Designing a minibinder for a GNAT family acetyltransferase

The target is a GNAT family acetyltransferase from Bacillales.

Target sequence: MQNETNIRKATTADIEDIQHIAKKTWHHTYEGIIPRYVQDRFIEQAYSDENMERRVHYSVLLLAEKDGKPVGFANLFSKGKEAMLGALYIDPRAQGKGIGSALLGEGFKELPDVSIIHVEVESENHGGLAFYEAQGFRLSEEYDDELFGHVLKTKKLYLEL

Starting binder: MIERVRIISSSGEVFELDVEDVEMSRSDLEDLARMLAEGPESFNAFVRFRDPDGEPVLALAEVVLIDGRVAEVIVLADIPRNR

Modelled complex:
């Protein structure tokens, strides 16, 4: 039995596992920051079956597996030389093991023509912000935002490749 | 005096917005300006707008130019913000 992390492109067969990781990770990350009902509405809408099908077709959607089990995913959207990192989520039990960096690195390899990547992070997600800063991302904007009527503050970060 | 643009959402819903209510990045606005001058019929952009329920949307979309104006925004995929 090998204890290794494998990263591959997701297919429609992986959608249910990705939805589960997203919901679990959001609940863990945003407890006390975003009301649970807002989190659940976001997950239901943003990670609906219909939207996930479009992501498989129109974006780079990568799945990380450890010992054959899904533990994280990344989702990158590109146009020309620019990309947006729409998601980078690791199962809480698998965090701190370099899986996030590996997913990001594989995402960059899938997008060789991209020279700049953007990500938007909720300002109270300190773990996420620390991760992106350690990867070399820098702050470009900070603005007030909302999600189903809940007001929040977003930091937009960028990384030149 | 405000131009209207037709939005085709990720769910296939069709609605109209004022063109000023569809936000694009500086680089996308520069691409738009060039394409209006040069005549290509569409380009991909990251767009922001509010849906009919007032909810903010960030999306990868095809922006379609007809007769020297932005006529349609066809959402290819909604981009979940990494929050």
């Amino acid at each position: 039995m090998q204890n290794e992390t494998n990263i591959r492109k997701a297919t429609t067969a992986d959608i249910e596992d990705i939805q589960h990781i997203a919901k679990k990770t959001w609940h863990h990350t945003y407890e006390g920051i975003i009301p649970r009902y807002v989190q659940d509405r976001f997950i239901e809408q943003a990670y609906s079956d219909e939207n996930m099908e479009r992501r498989v077709h129109y974006s780079v959607l990568l799945l990380a597996e450890k010992d054959g089990k899904p533990v994280g995913f990344a989702n990158l959207f590109s146009k020309g030389k620019e990309a947006m990192l729409g998601a980078l989520y690791i199962d809480p039990r698998a965090q701190g093991k370099g899986i996030g960096s590996a997913l990001l690195g594989e995402g960059f390899k899938e997008l060789p023509d991209v020279s700049i990547i953007h990500v938007e992070v909720e300002s109270e997600n300190h773990g996420g912000l620390a991760f992106y800063e350690a990867q070399g991302f820098r702050l470009s904007e900070e603005y007030d935002d909302e999600l189903f009527g809940h007001v929040l503050k977003t930091k937009k970060l960028y990384l030149e490749l | 005096m405000i131009e209207r643009v037709r939005i085709i959402s990720s769910s296939g819903e069709v609605f109209e917005l004022d063109v000023e209510d569809v936000e694009m990045s500086r680089s996308d606005l520069e691409d738009l300006a060039r394409m209006l001058a040069e005549g290509p019929e569409s380009f991909n952009a990251f767009v922001r707008f509010r849906d009919p329920d007032g909810e903010p949307v960030l999306a990868l979309a095809e922006v379609v130019l007809i007769d020297g104006r932005v006529a349609e925004v066809i959402v290819l995929a909604d981009i979940p913000r990494n929050r």

Every structure and binding outcome here comes from computation, and none has been measured.

Round 1 makes D31L+E72R in the starting binder. Neither D31, in helix 1, nor E72, in strand 5, keeps a steady contact with the target. The result is a predicted gain, and this variant becomes the parent sequence. The new residues also stay clear of the target, although binder R48 acquires a hydrogen bond to target Y143. Any benefit is probably indirect and cannot be assigned to either replacement alone.

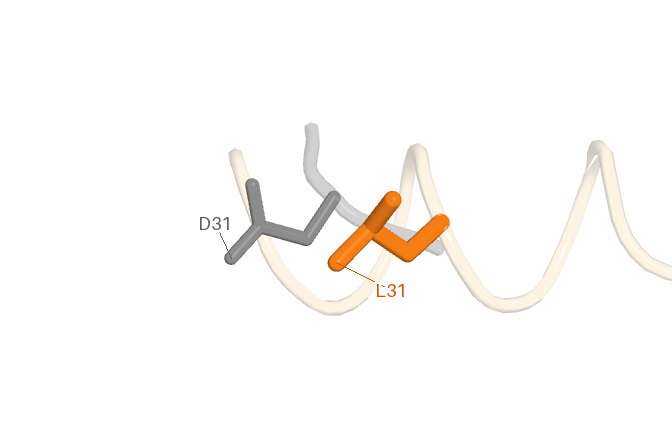
D31L, with the old side chain gray and the new one orange; target residues, blue in close-ups, are too distant to appear here. Only one of the repeated predictions is pictured each time, with dashes for its possible hydrogen bonds; some don't hold up in repeat predictions, and the text doesn't count them.

Round 2 tries S10P+D28Y. The binder's loop residue S10 rests against target R54 and forms a backbone hydrogen bond to it, while D28, in helix 1, makes a salt bridge with target K79. The pair is predicted to be very damaging. P10 still touches R54 but loses the hydrogen bond, Y28 finds no lasting partner, and binder R83 loses its backbone bond to target Y30. Proline may constrain the loop awkwardly, and neutral tyrosine cannot replace aspartate's charge.

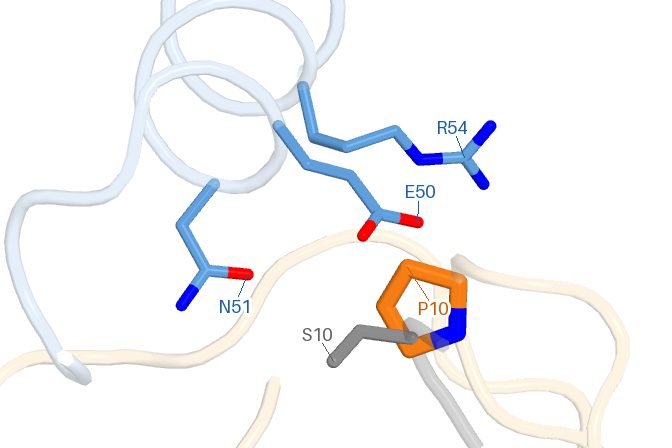
S10P beside target E50, N51 and R54.

Round 3 introduces N44Y+E55F+A77W on three binder strands. N44 grazes target K79, E55 lies against target F148 and hydrogen-bonds to its backbone, and A77 touches target F77. The variant comes out far behind in the prediction, with no reliable placement on the target. Three bulky aromatic groups may be too much to accommodate, but there are no trustworthy contacts to confirm this.

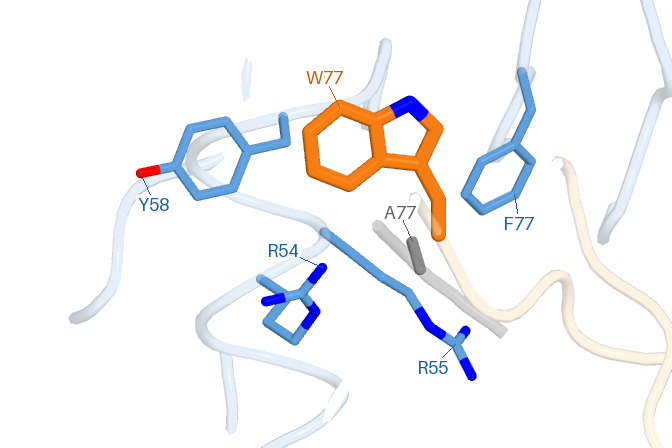
A77W with target R54, R55, Y58 and F77.

Round 4 tests N44Q+P80E+R81Y. Binder N44 is peripheral, whereas in the binder's C-terminal tail P80 nestles among target Y47, R55, F77 and G86, and R81 forms a salt bridge with target D145. The replacements are predicted to impair binding. Q44 remains marginal, E80 hydrogen-bonds to target W26, Y47 and Y89, and Y81 touches target F42, D145 and L147 while bonding to the E146 backbone. These contacts may not repay the loss of a salt bridge and of proline's rigidity, or the cost of putting a charge among aromatic rings.

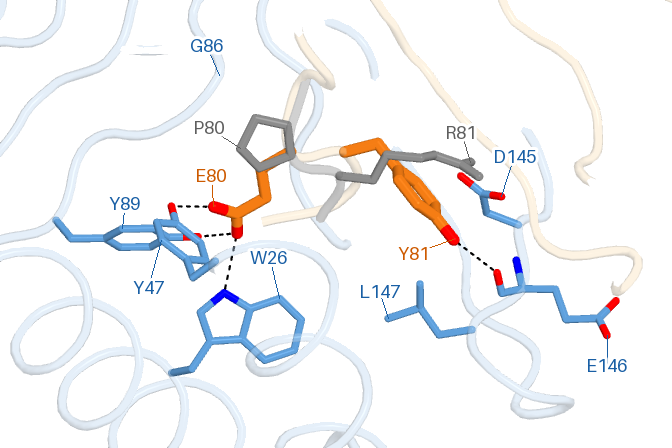
P80E+R81Y among target W26, Y47, Y89, D145 and E146.

Round 5 makes F46Q+I79M+P80I. Binder F46, on strand 3, covers a target patch made of F77, S78, K79, E82, A83 and M84. In the tail, I79 touches target F77 and M84, and P80 also reaches F77. A large predicted loss follows, and the complex has no dependable arrangement. Exchanging an aromatic ring for a polar amide while reshaping the tail plausibly breaks up a shared hydrophobic cluster.

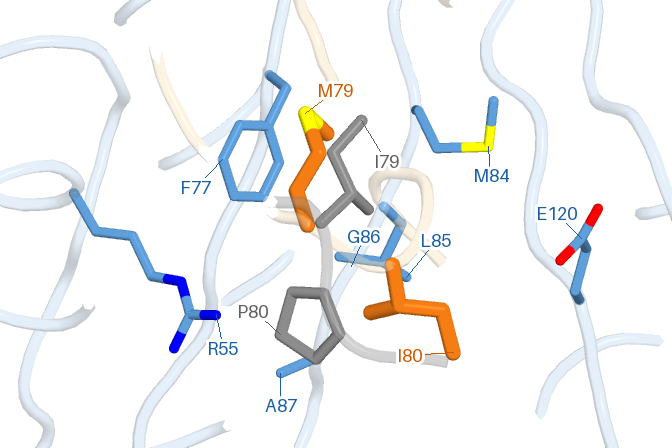
P80I+I79M laid onto the earlier design's pose, near target R55, F77, M84 and G86.

Round 6 pairs A45Y+R81W. Binder A45, on strand 3, only brushes target K79, and R81 supplies the salt bridge to target D145. This variant is expected to be a weaker binder than the parent sequence. Y45 adds little contact, while W81 lies against target W26, E122, D145 and L152 and hydrogen-bonds to D145 and T154. As with tyrosine in round 4, a broad aromatic surface seems a poor substitute for a positive charge in this acidic neighborhood.

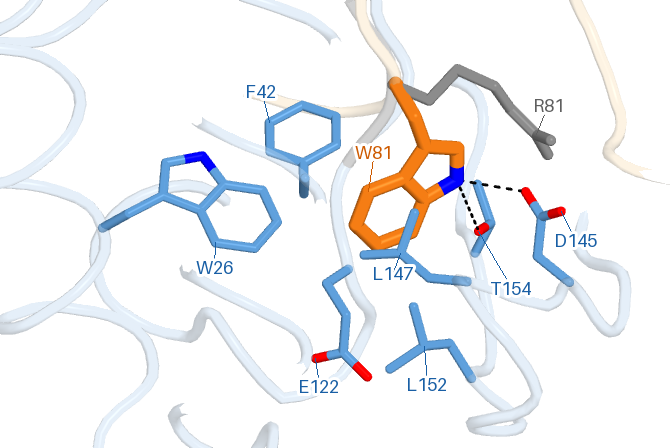
R81W with target W26, E122, D145, L152 and T154.

Round 7 tries A45V+F46Y+P56W. Binder A45 skims target K79, F46 covers the target's F77 and M84 patch, and P56, on strand 4, touches target E146. The prediction puts the variant well behind. V45 stays marginal, W56 has no stable contact, and Y46 hydrogen-bonds to the backbone of target F77 and M84. Binder R48 loses its links to target E120 and Y143, and binder S10 its bond to target R54. Such scattered losses suggest that the binder shifts, perhaps to fit the added hydroxyl or because the proline is gone.

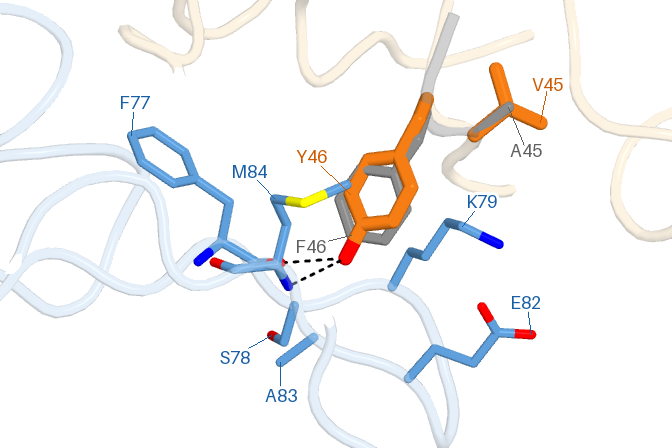
F46Y+A45V against target F77, K79, A83 and M84.

Round 8 tests S10T+R83L. Binder S10 contacts target R54, and the terminal R83 uses its backbone to hydrogen-bond to target Y30 and N125. The outcome is a predicted loss. T10 keeps the R54 contacts and adds a hydrogen bond to target N51. L83 keeps both backbone bonds, adds another to target E120 and touches target W26. These apparently favorable contacts do not explain the result.

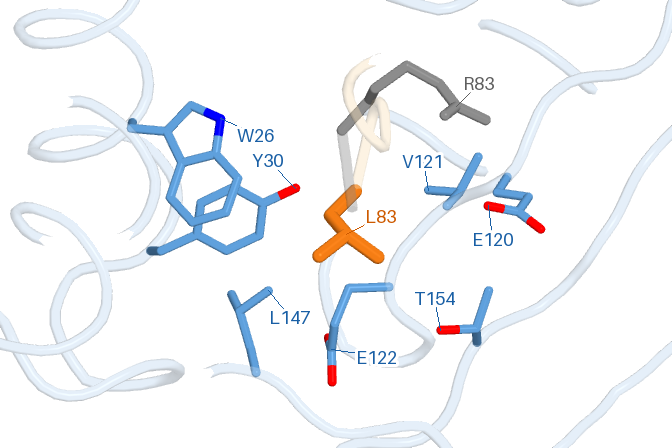
R83L near target W26, Y30 and E120.

Round 9 combines D28K+R81N+R83L. Binder D28 and R81 form salt bridges with target K79 and D145, respectively, and R83 bonds to target Y30 and N125. The set is predicted to impair binding severely. K28 has no steady partner, N81 sits by target G86 and E120, and L83 makes a backbone bond to target E122. Losing both salt bridges is a likely cause, and the new lysine may also be repelled by target K79.

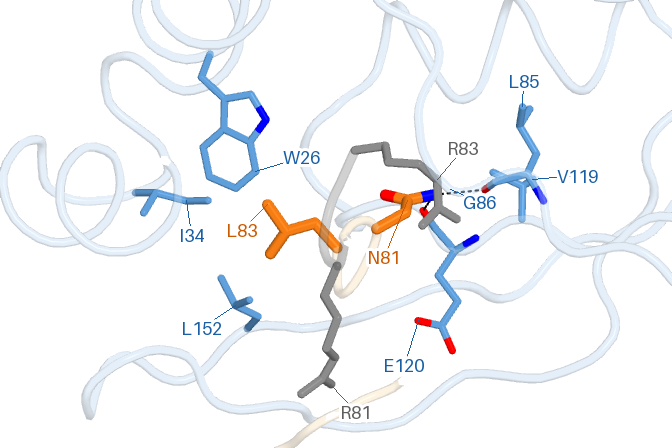
R83L+R81N, with the old binder laid onto the new pose, near target W26, G86 and E120.

Round 10 makes S10Q+R83T, again changing the binder residue beside target R54 and the one bonded to target Y30 and N125. The pair is predicted to be tolerated, with about the same outcome as the parent sequence, which is retained. Q10 keeps its hold on R54 and adds a hydrogen bond to target N51. T83 keeps the N125 bond, adds one to the target E120 backbone and settles against target G86, A87 and V119. The terminal arginine side chain therefore appears dispensable, at least in this combination.

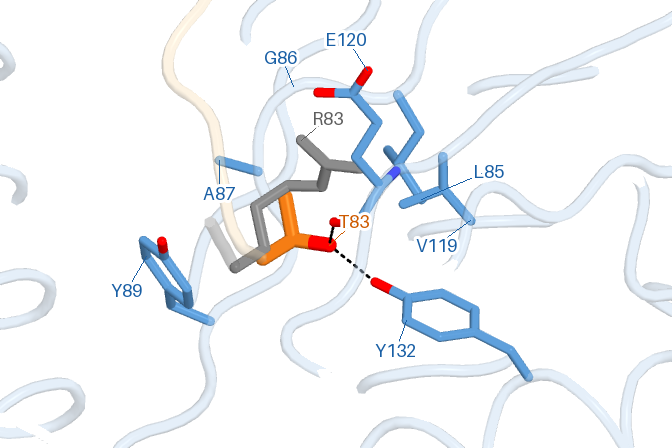
R83T with target G86, A87, V119 and E120.

Round 11 introduces F46N+E55S+R81N. These binder residues engage, in order, the target's F77 and M84 patch, F148 and D145. The variant is expected to be a much weaker binder, and its position on the target is uncertain. Shorter, neutral polar side chains probably remove too much hydrophobic and charged contact at once.

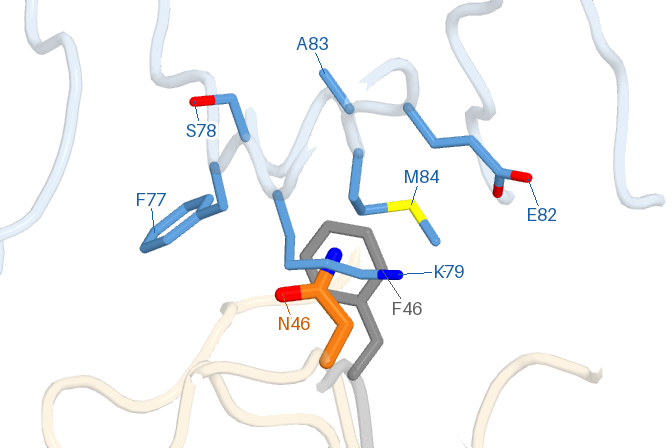
F46N beside target F77, K79, E82 and M84.

Round 12 tries S25H+F46Y+L58Y. Binder S25, in a loop, grazes target K79, while F46 occupies its usual patch and L58, on strand 4, leans on target M84. The predicted loss is large. H25 makes only glancing contacts, Y58 still touches M84, and Y46 again bonds to the backbone of target F77 and M84. As in round 7, binder S10 and R48 lose their hydrogen bonds to target R54 and Y143. The repetition casts suspicion on the tyrosine hydroxyl at position 46, although F46Y is not isolated in either round.

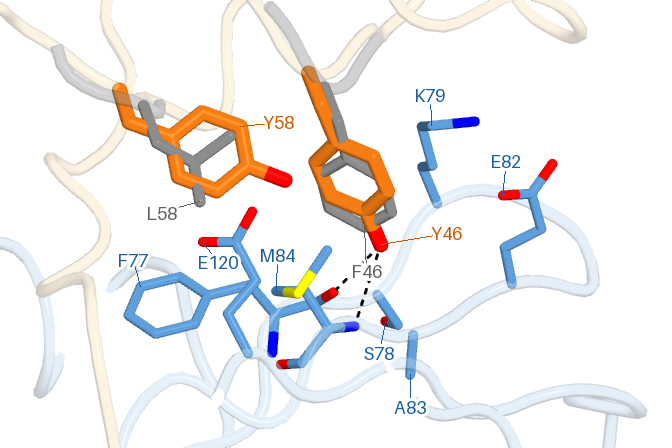
F46Y+L58Y with target F77, K79, M84 and E120.

Round 13 tests A45E+F46I+D78E. Binder A45 lies at the edge of target K79, next to F46 on its patch, and D78, on strand 5, makes a backbone hydrogen bond to target R55. This variant comes out behind in the prediction. E45 gains a salt bridge with K79, but I46 touches only that lysine, E78 loses the backbone bond, and binder L58 parts from target M84. Isoleucine is hydrophobic, yet it seems unable to span the surface that a flat phenyl ring covers.

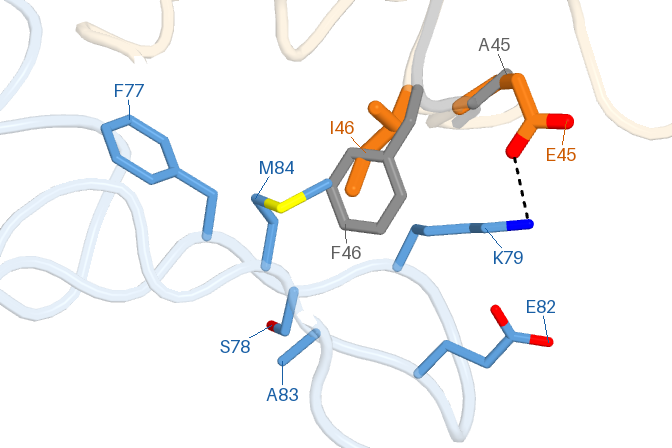
F46I+A45E near target F77, K79 and M84.

Round 14 makes F46S+R48V+L58I. Binder F46 and L58 share target M84, while R48 forms a salt bridge with target E120, hydrogen-bonds to target Y143 and sits near the like-charged target K156. The combination is predicted to be highly damaging, and no credible bound arrangement emerges. Any relief of repulsion from K156 is presumably outweighed by losing the ring and the salt bridge.

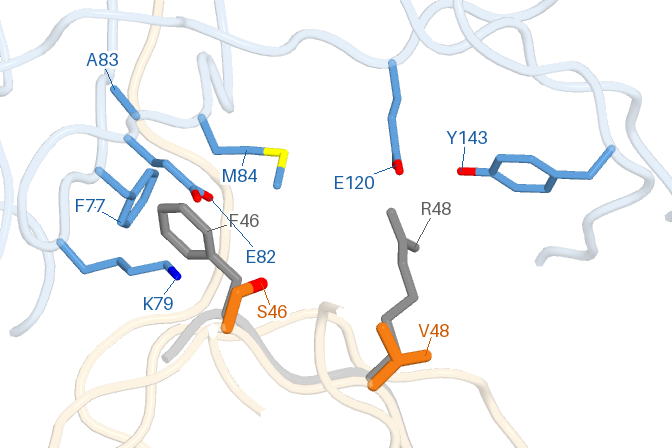
F46S+R48V laid onto the earlier design's pose, with target F77, M84, E120 and Y143.

Round 15 combines S10T+V64T+D78N. Binder S10 and D78 make backbone hydrogen bonds to target R54 and R55, respectively, and V64, on strand 4, has no steady target contact. The replacements are predicted to improve binding, and all three are carried forward. Both backbone bonds persist, T64 stays off the interface, and N78 adds a hydrogen bond to target N51. Binder R81 gains a bond to the target E146 backbone, while binder R48 loses its bond to target Y143, which thus seems inessential. Asparagine may help by offering a hydrogen-bond donor in nearly the shape of aspartate, but the credit belongs to the set.

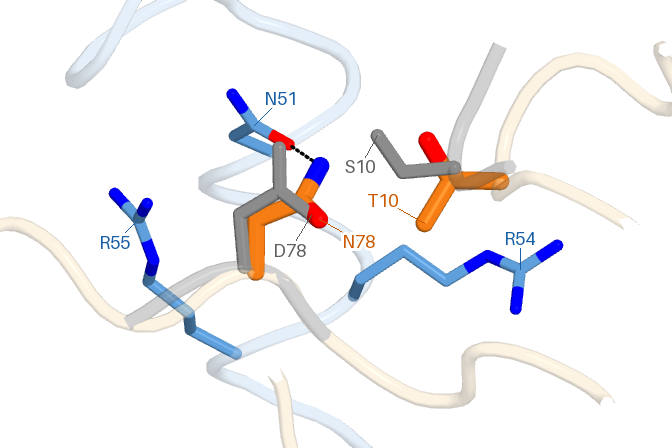
S10T+D78N beside target N51, R54 and R55.

The best design overall is the round 15 variant, which carries S10T+D31L+V64T+E72R+D78N. It has a confidently modelled interface and is expected to be a stronger binder than the starting design.

Final binder: MIERVRIISTSGEVFELDVEDVEMSRSDLELLARMLAEGPESFNAFVRFRDPDGEPVLALAEVTLIDGRVARVIVLANIPRNR

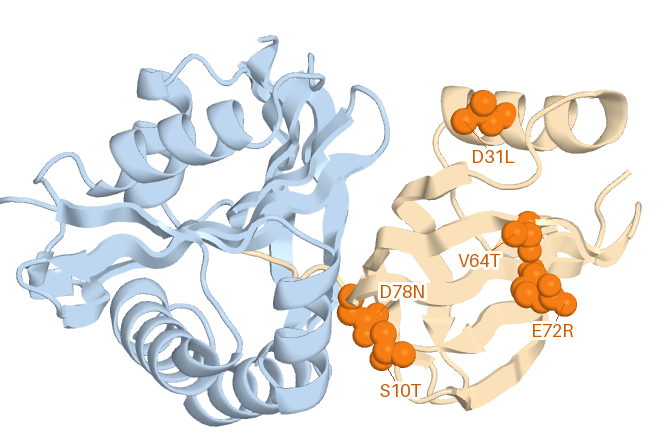
The whole final complex, with the target pale blue, the binder pale orange and side chains that differ from the start as orange spheres.

The predictions favor a binder that covers the target's F77 and M84 patch with closely fitting nonpolar groups: phenylalanine at binder position 46, supported by L58, a small A77, I79 and P80. Around this center they favor complementary charges, with binder D28 facing target K79, binder R48 facing target E120 and binder R81 facing target D145. Along the target helix bearing N51, R54 and R55, they favor preserved backbone hydrogen bonds and modest polar side chains, such as binder T10 and N78.

The predictions argue against polar, smaller or hydroxyl-bearing substitutes for binder F46, neutral residues at position 81, proline at position 10 and loss of the negative charge at position 28. Each of these warnings rests on combined replacements, so none is a proven single cause. Extra contacts alone are a poor guide, and both predicted gains come from sets that leave the central hydrophobic residues and those three salt bridges in place.